# An antibody Fv against a DUF7673 family protein

The binder covers a surface of helices and loops on its target, a DUF7673 family protein from Gammaproteobacteria. Lysines, arginines and acidic residues crowd this surface, with tyrosines and a methionine offering nonpolar contact among them.

Target sequence: MATQPNQQSNRKQAQALVRSLVDLAMGDTGAASAAAQVLLSCYDGSSFHLCIRDMCVLDKQHYQAALLLINLRVLDGIEPQELFDDYKLFPKIAERWKDHLHYQVRGNDHG

Starting Fv: VH: EVKLHQSGAELVNPGASVKISCKAPGYNPKHDYMEWVKQRPGHGLEWIGEIELQKGTPNYNEKFKDKATFTADTSSNTAYMQLSSLTSDDSAVYYCAKNAIIYWGQGTTVTVSS VL: DIELTQSPSSMYASLGERVTITCKASQDISKNLNWFQQKPGKSPKTLIYHSNILWDGVPSRFSGSGSGQDYSLIISSLEFEDMGIYYCLQERTPPATFGGGTKLELK

Folding the sequences together gives this model.
Amino acid sequence: MATQPNQQSNRKQAQALVRSLVDLAMGDTGAASAAAQVLLSCYDGSSFHLCIRDMCVLDKQHYQAALLLINLRVLDGIEPQELFDDYKLFPKIAERWKDHLHYQVRGNDHG
Amino acid sequence: EVKLHQSGAELVNPGASVKISCKAPGYNPKHDYMEWVKQRPGHGLEWIGEIELQKGTPNYNEKFKDKATFTADTSSNTAYMQLSSLTSDDSAVYYCAKNAIIYWGQGTTVTVSS
Amino acid sequence: DIELTQSPSSMYASLGERVTITCKASQDISKNLNWFQQKPGKSPKTLIYHSNILWDGVPSRFSGSGSGQDYSLIISSLEFEDMGIYYCLQERTPPATFGGGTKLELK
Repeated sequence: MATQPNQQSNRKQAQALVRSLVDLAMGDTGAASAAAQVLLSCYDGSSFHLCIRDMCVLDKQHYQAALLLINLRVLDGIEPQELFDDYKLFPKIAERWKDHLHYQVRGNDHG
Repeated sequence: EVKLHQSGAELVNPGASVKISCKAPGYNPKHDYMEWVKQRPGHGLEWIGEIELQKGTPNYNEKFKDKATFTADTSSNTAYMQLSSLTSDDSAVYYCAKNAIIYWGQGTTVTVSS
Repeated sequence: DIELTQSPSSMYASLGERVTITCKASQDISKNLNWFQQKPGKSPKTLIYHSNILWDGVPSRFSGSGSGQDYSLIISSLEFEDMGIYYCLQERTPPATFGGGTKLELK
């Protein structure tokens, strides 16, 4: 048997960490919009724009998940929806958040 | 508030075709879908299928594959459903609904004369 | 196709009563379940999406819960305006499917 446990563990860990961001974004806590901003900026960057301030409210574990996702998107070209077989998941996240995240981006334009 | 506006009621003869339009606001995120739903009097709701608005790629419920045809015009943010070879079983209210079926159109009543 | 079984198919309840409507899926739908209310002559109105997220403008007396195959819509204290038919919907796996509906009437 080939010895590739680190690759399987890293892929499993990556999927679990991105899932934790999805669960946060689809919950009702105060950090939900921050998780959504990260996820949607990696999913559809032409519509959703991440700034560093958006990440400041994430706890350590979700911040590390966000960094992992950004690395996947930027370095490997992997979009977050590719980690899941639910094709409506990211459209659903976008529908929940599209009108709220615009206000955060607009505030930066005047500041 | 998102408003989906559908074309008006249709009274048609058996064997004819009808085309229903559904206009959405001008927001087109990645993988944006328009969905179509049938409701007959006294019956429940049936999903006819969906079309991805940007790509124009339809996905039909197998029950409606030979009945319904979806198209979309991204420049006007309008989706269309054509129903062909109409029978009395096609008399229903037809709804469009936006991706994830959160927003509903007002409905289009189709009546096939007997 | 994933079947959604709503219970009950109809019910009578008094003003102020707690109402629970259930929706059971034939397989795991991972919270991909919406709840709608439809009043006579009107289009459906979204109440809950993704099992438990209350849609904007929906009164806080409505709530949803569930995961896997078992889901519930709860009205904590029934009001006169809550009469109508309630439907669940799954979109985890095409074709999307609806429950059979629950007609809610006042005693």

Numbering runs sequentially along each chain and follows no antibody convention. All structures and binding effects described here are model predictions, so experiments might show something different.

In the starting complex, heavy-chain Glu35 and Glu50 and light-chain Glu91 form salt bridges with target Lys88. Heavy-chain Tyr33 and light-chain Pro94 rest against the neighbouring target Tyr87. CDR-H1 also reaches target Tyr43, CDR-H3 meets target Lys92 and Glu95, and CDR-L2 covers target Met26 and Arg96.

## CDR-H1 and CDR-L1

Round 1 puts arginine in place of heavy-chain Lys30 and serine in place of light-chain Asp56, and the pair underperforms the starting design in silico. The CDR-H1 arginine keeps the salt bridge to target Glu79 but loses the lysine's contact with target Tyr43 and Asp44, which suggests that charge alone does not replace the lysine's fit. Neither residue at light-chain position 56, in CDR-L2, engages the target consistently, though that mutation may still contribute.

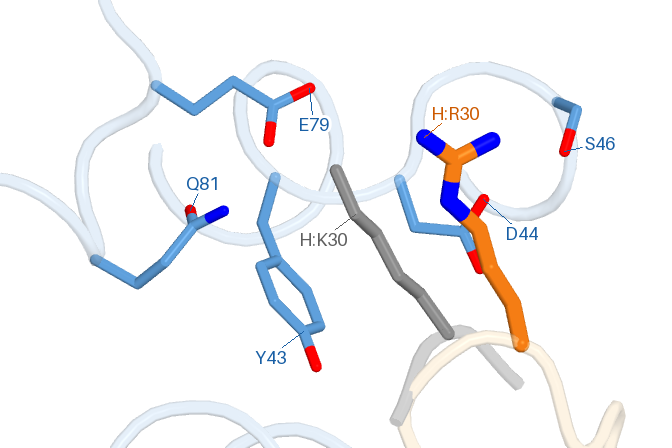
Arginine (orange) in place of heavy-chain Lys30 (gray), with target residues including Tyr43, Asp44 and Glu79 in blue. Here and below, any dashes link polar atoms that lie close in one sampled model; the description keeps to bonds found in a majority of the models.

In round 2, alanine in place of light-chain Asn32 is expected to enhance affinity. The CDR-L1 asparagine hydrogen-bonds to target Asp86 and Lys92, whereas alanine only grazes them, and light-chain Glu91 now settles against target Lys88. The hydrogen bonds may not have repaid the cost of stripping water from the amide. This variant becomes the working design.

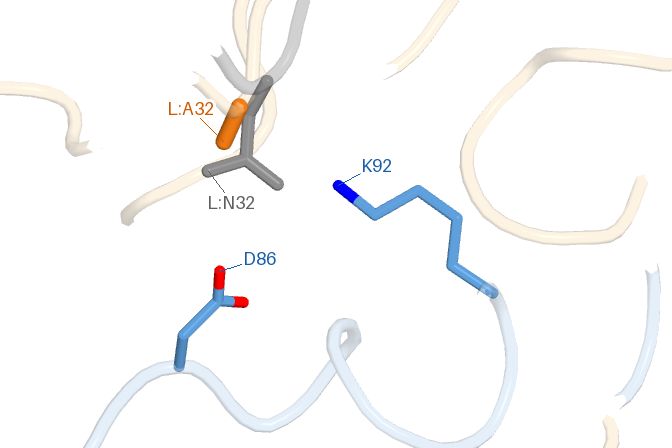
Alanine in place of light-chain Asn32, with target Asp86 and Lys92.

Round 3 combines arginine in place of heavy-chain Tyr27 with glycine in place of light-chain Ala32, and is predicted to diminish binding. The CDR-H1 tyrosine lies against target Lys98, which the arginine hardly reaches, and glycine gives up the alanine's faint contacts. CDR-H1 gains interactions with target Asp44, Phe48 and Lys98, but the salt bridge from light-chain Glu91 to target Lys88 disappears, a loss that may outweigh them.

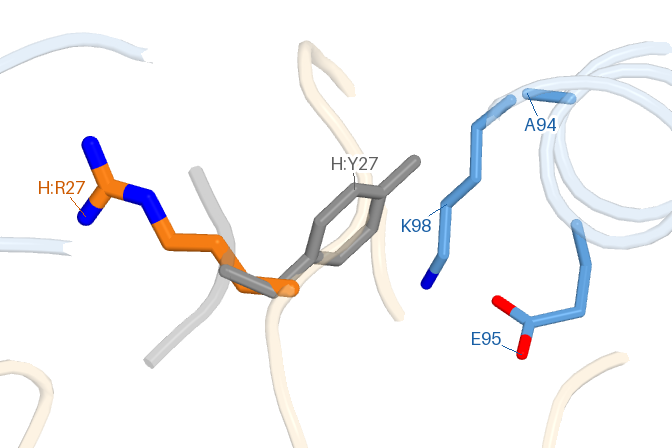
Arginine in place of heavy-chain Tyr27, with target Ala94, Glu95 and Lys98.

Aspartate in place of heavy-chain His31, in round 4, is expected to reduce affinity. Both side chains sit against target Tyr43 and hydrogen-bond to it, so the contacts do not explain the decline.

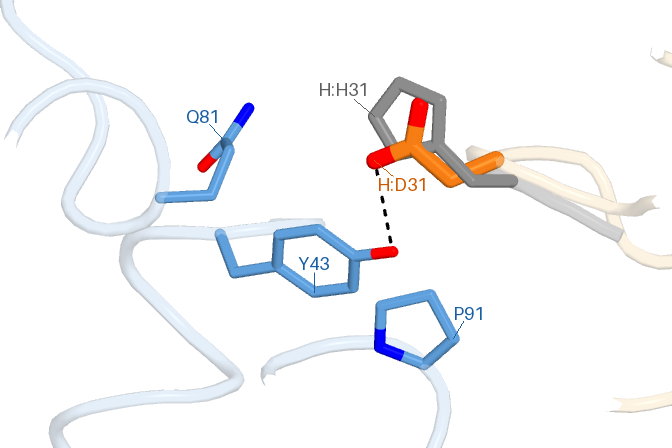
Aspartate in place of heavy-chain His31, with target Tyr43, Gln81 and Pro91.

## Around target Tyr87, Lys88 and Lys92

Round 5 introduces proline in place of heavy-chain Glu50 and arginine in place of light-chain Ile53, a combination predicted to be severely damaging. In the working design, the CDR-H2 glutamate hydrogen-bonds to target Tyr87 and pairs with target Lys88, while the CDR-L2 isoleucine covers target Met26 and Arg96. The variant cannot be placed reliably on the target. Proline cannot supply the glutamate's polar interactions, and arginine would bring positive charge near target Arg96, so either could be responsible.

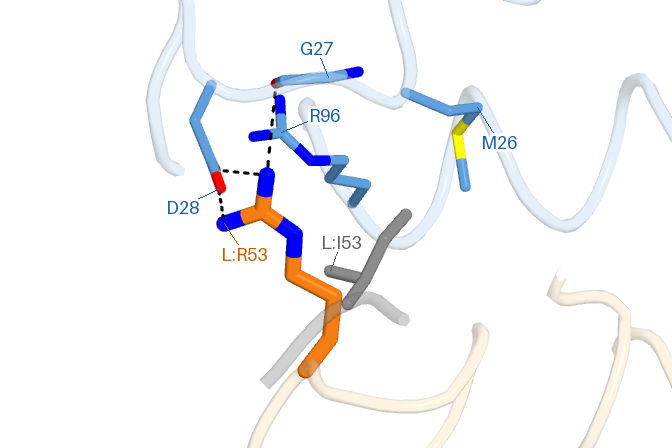
Arginine in place of light-chain Ile53, with target Met26, Asp28 and Arg96.

With arginine in place of heavy-chain Glu50 and asparagine in place of heavy-chain Tyr103, round 6 underperforms in silico by a wide margin. No dependable binding geometry emerges. Reversing the charge beside target Lys88 is a plausible cause, but the variant also lacks the CDR-H3 tyrosine that leans on and hydrogen-bonds to target Glu95.

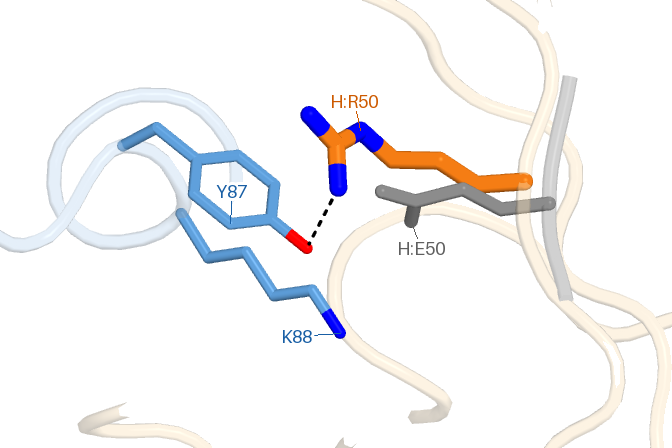
Arginine in place of heavy-chain Glu50, with target Tyr87 and Lys88.

Round 7 tests arginine in place of light-chain Tyr49, which is predicted to diminish binding sharply. This framework tyrosine lies along target Lys92, and with arginine the arrangement of the complex becomes uncertain. An aromatic ring can shelter the hydrocarbon stem of a lysine, whereas a positive side chain probably repels its tip. A framework position can thus weigh heavily on the prediction.

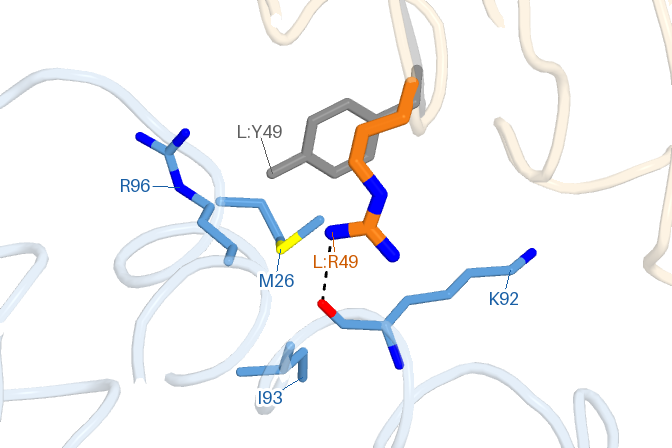
Arginine in place of light-chain Tyr49, with target Met26, Lys92 and Arg96.

In round 8, proline in place of heavy-chain His31 and glutamine in place of heavy-chain Glu35 are together expected to reduce affinity greatly. The original CDR-H1 residues provide a hydrogen bond to target Tyr43 and a salt bridge to target Lys88, and the variant is too poorly positioned for its contacts to be read. Proline may distort the loop, and glutamine removes a negative charge from the lysine's surroundings. Their effects cannot be separated.

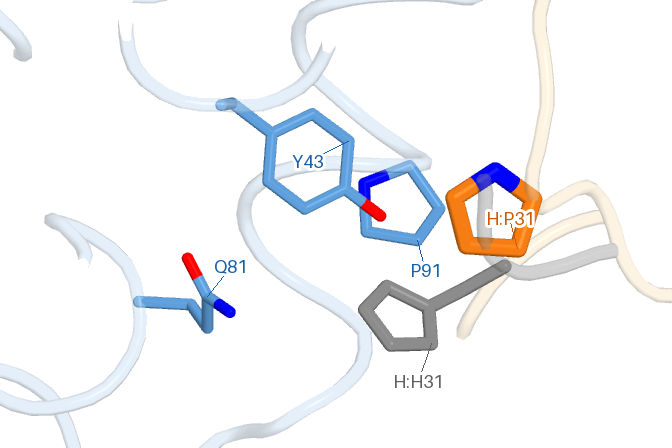
Proline in place of heavy-chain His31, with target Tyr43, Gln81 and Pro91.

## CDR-H3 and CDR-L3

Lysine in place of heavy-chain Tyr103 underperforms in silico in round 9. It stays against target Glu95 and exchanges the tyrosine's hydrogen bond for a salt bridge, but also approaches the positive target Lys98. Heavy-chain Lys98 acquires the same mix of attraction and repulsion, while heavy-chain Lys30 loses contacts with target Tyr43 and light-chain Glu91 fits less closely against target Lys88. Repulsion and these losses probably outweigh the new pairing.

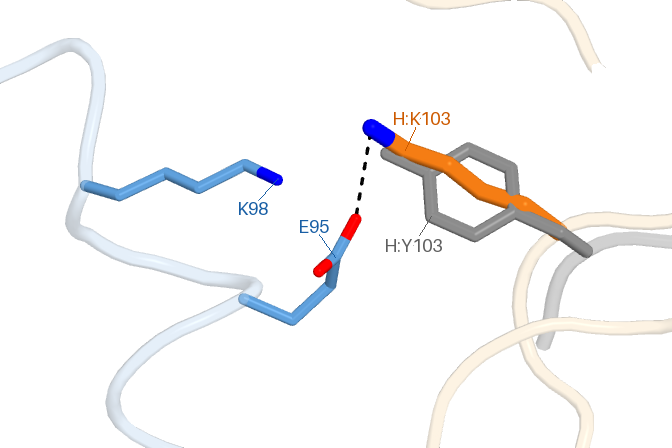
Lysine in place of heavy-chain Tyr103, with target Glu95 and Lys98.

Round 10, with aspartate in place of light-chain Pro94, is predicted to be highly damaging. The CDR-L3 proline offers a nonpolar surface to target Tyr87, and the aspartate variant finds no well-defined seat on the target. The mutation likely removes both that surface and a restraint on the loop's shape.

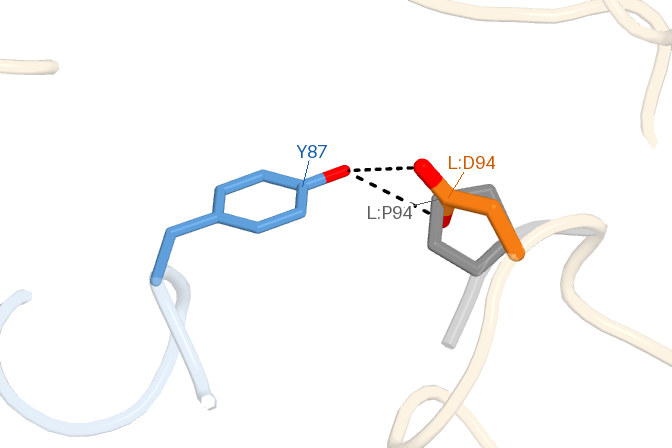
Aspartate in place of light-chain Pro94, with target Tyr87.

## The target Tyr43 patch and the interface rim

Round 11 pairs tyrosine in place of heavy-chain His31 with asparagine in place of heavy-chain Tyr103, and is expected to reduce affinity substantially. The new tyrosine touches target Tyr43 without the histidine's hydrogen bond. The asparagine does the reverse at target Glu95, keeping a hydrogen bond without the ring's close fit. Heavy-chain Lys30 also loses contacts with target Tyr43, and gains at target Ser47 and Pro91 apparently fail to compensate.

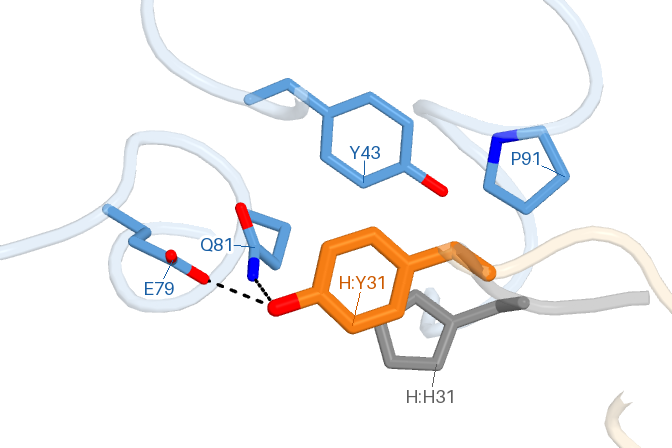
Tyrosine in place of heavy-chain His31, with target Tyr43, Glu79, Gln81 and Pro91.

Round 12 pairs aspartate in place of heavy-chain His31 with aspartate in place of light-chain Ser30, and is predicted to boost binding. The heavy-chain aspartate preserves the interactions with target Tyr43. In CDR-L1, where serine has no lasting partner, the other aspartate forms a salt bridge with target Arg19. Because the heavy-chain mutation alone underperforms in round 4, the gain most likely comes from light-chain Asp30. Both mutations enter the working design.

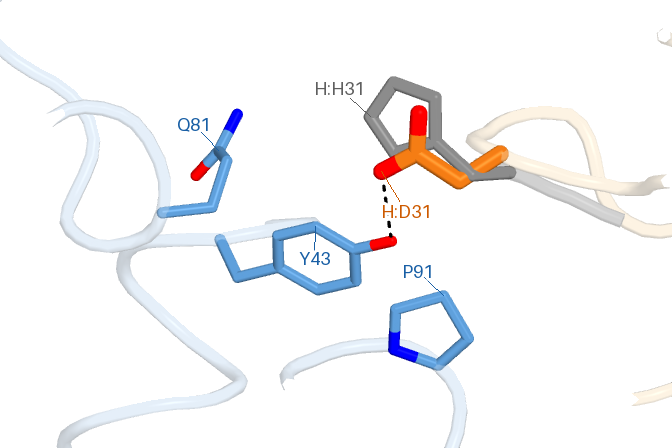
Aspartate in place of heavy-chain His31, with target Tyr43, Gln81 and Pro91.

In round 13, phenylalanine in place of heavy-chain Asp31, together with serine in place of light-chain Ala32, underperforms in silico. The ring nestles among target Leu40, Tyr43, Phe48, Phe90, Pro91 and Ala94 but cannot make the aspartate's hydrogen bond. Serine adds a hydrogen bond to target Asp86, which alanine only skims. Among other shifts, heavy-chain Glu50 loses its close fit with target Tyr87, as does light-chain Ile53 with target Met26. More local contact need not improve the predicted interface as a whole.

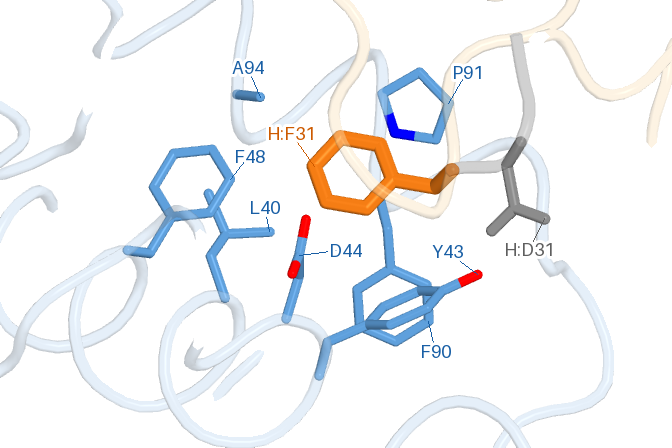
Phenylalanine in place of heavy-chain Asp31, with target residues including Leu40, Tyr43, Phe48 and Phe90.

Phenylalanine in place of heavy-chain Asn28, in round 14, is predicted to be tolerated, with binding essentially unchanged. The CDR-H1 asparagine has no persistent contact, whereas the ring reaches target Ala94 and Lys98. This added surface seems to be worth little, and the mutation is not retained.

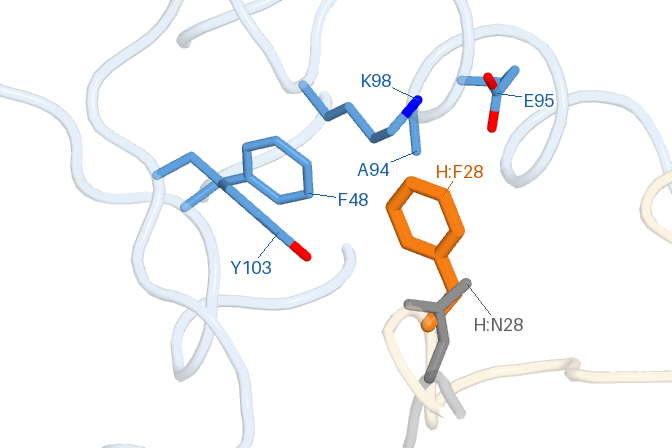
Phenylalanine in place of heavy-chain Asn28, with target residues including Phe48, Ala94 and Lys98.

## Along the target helix from Lys88 to Lys98

Round 15 puts aspartate in place of both heavy-chain Tyr27 and heavy-chain Ala100, and is predicted to diminish binding markedly. The tyrosine has no regular partner in this working design, and its replacement only brushes target Lys98 and Arg106. In CDR-H3, the alanine's snug contact with target Lys88 and Lys92 gives way to a salt bridge with the latter, and light-chain Glu91 sits less closely against target Lys88. Burying another carboxylate may cost more than the bridge returns, although neither mutation is tested alone.

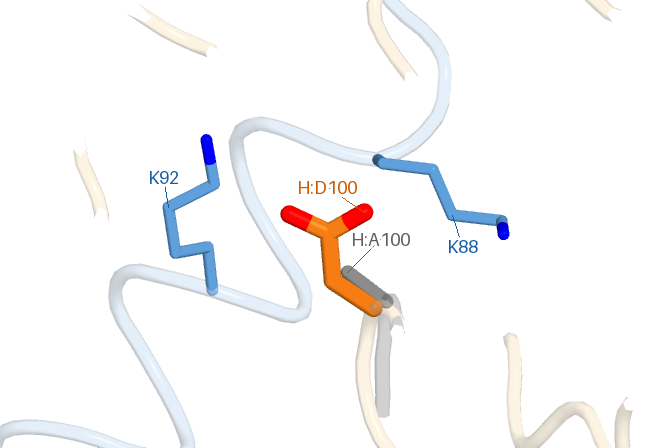
Aspartate in place of heavy-chain Ala100, with target Lys88 and Lys92.

Lysine in place of heavy-chain Tyr103 and serine in place of light-chain Glu91 are jointly expected to reduce affinity in round 16. The lysine again pairs with target Glu95 while crowding target Lys98. The short, neutral CDR-L3 serine forfeits the salt bridge to target Lys88, and light-chain Tyr49 slips off target Lys92. Since the lysine also underperforms on its own, the serine's share is unclear.

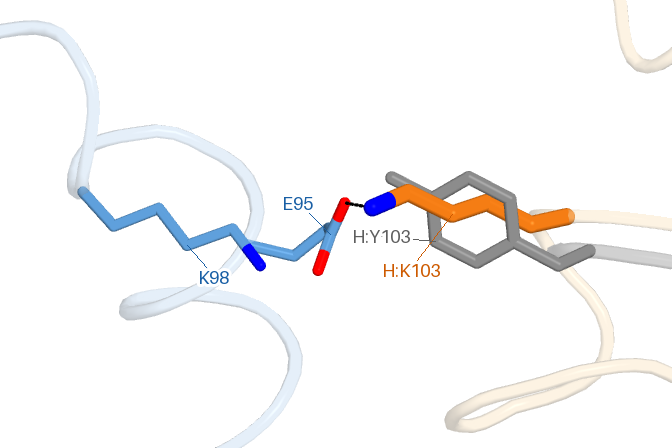
Lysine in place of heavy-chain Tyr103, with target Glu95 and Lys98.

In round 17, tryptophan in place of heavy-chain Tyr33 performs on a par with the working design in silico. Either CDR-H1 ring lies against target Tyr87 and Lys88, suggesting that an aromatic face of either size serves here. The tyrosine stays.

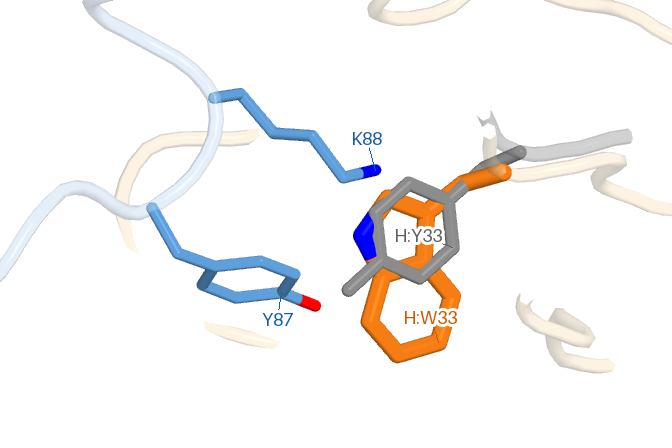
Tryptophan in place of heavy-chain Tyr33, with target Tyr87 and Lys88.

Round 18, with threonine in place of heavy-chain Asn99 and histidine in place of light-chain Trp55, outperforms the working design in silico. Both positions face target Glu95. The CDR-H3 threonine fits against it where asparagine made a hydrogen bond, and the CDR-L2 histidine retains only a trace of the tryptophan's contact. Less bulk may let the glutamate sit more comfortably, but the gain cannot be assigned to either mutation. Both are kept.

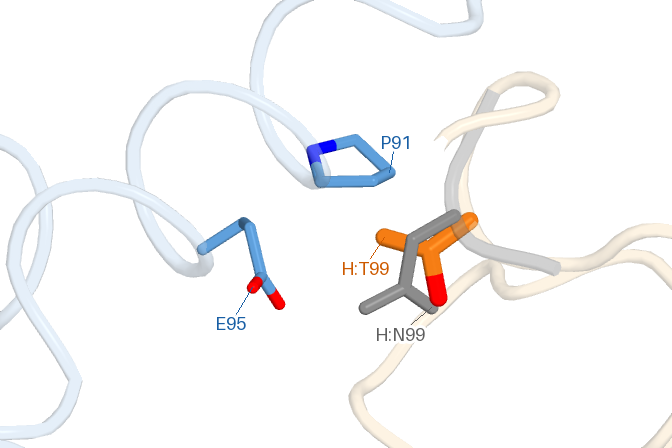
Threonine in place of heavy-chain Asn99, with target Pro91 and Glu95.

## The complete interface

The round 18 design is the best overall and far outperforms the start in silico, with a confidently modelled interface. It carries heavy-chain Asp31 and Thr99 and light-chain Asp30, Ala32 and His55.

Final Fv: VH: EVKLHQSGAELVNPGASVKISCKAPGYNPKDDYMEWVKQRPGHGLEWIGEIELQKGTPNYNEKFKDKATFTADTSSNTAYMQLSSLTSDDSAVYYCAKTAIIYWGQGTTVTVSS VL: DIELTQSPSSMYASLGERVTITCKASQDIDKALNWFQQKPGKSPKTLIYHSNILHDGVPSRFSGSGSGQDYSLIISSLEFEDMGIYYCLQERTPPATFGGGTKLELK

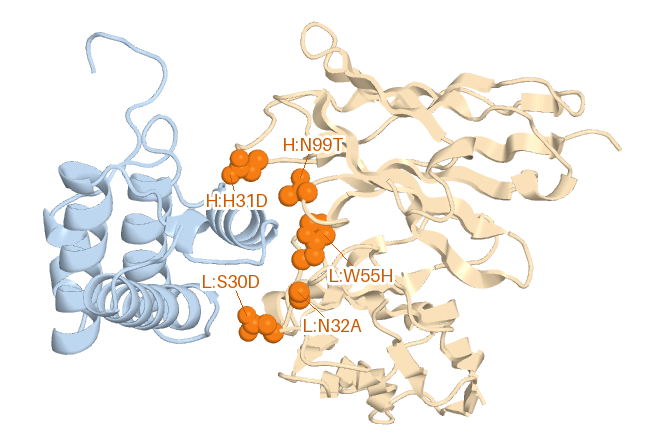
The whole final complex, with the target in pale blue, the binder in pale orange and the side chains that differ from the start as orange spheres.

The predictions favor a binder that surrounds target Lys88 with acidic side chains, here heavy-chain Glu35 and Glu50 and light-chain Glu91, and meets target Arg19 with an aspartate at light-chain position 30. They favor rings against target Tyr87, from light-chain Pro94 and a tyrosine or tryptophan at heavy-chain position 33. Uncharged surfaces suit the rest of that helix: light-chain Tyr49 and the small heavy-chain Ala100 at target Lys92, heavy-chain Tyr103 at target Glu95, and light-chain Ile53 at target Arg96 and the nearby target Met26. Heavy-chain Thr99 and light-chain His55 are favored as a pair, and alanine is preferred to asparagine at light-chain position 32. Near target Tyr43, the best designs keep heavy-chain Lys30, which also pairs with target Glu79, and a hydrogen-bonding histidine or aspartate at heavy-chain position 31.

The predictions disfavor positive charge at light-chain position 49 or heavy-chain position 103, and aspartate at light-chain position 94. Every variant that removes an acidic partner of target Lys88 also underperforms, though each carries a second mutation. Added salt bridges or hydrophobic contacts appear to be a poor trade when they displace an existing close fit.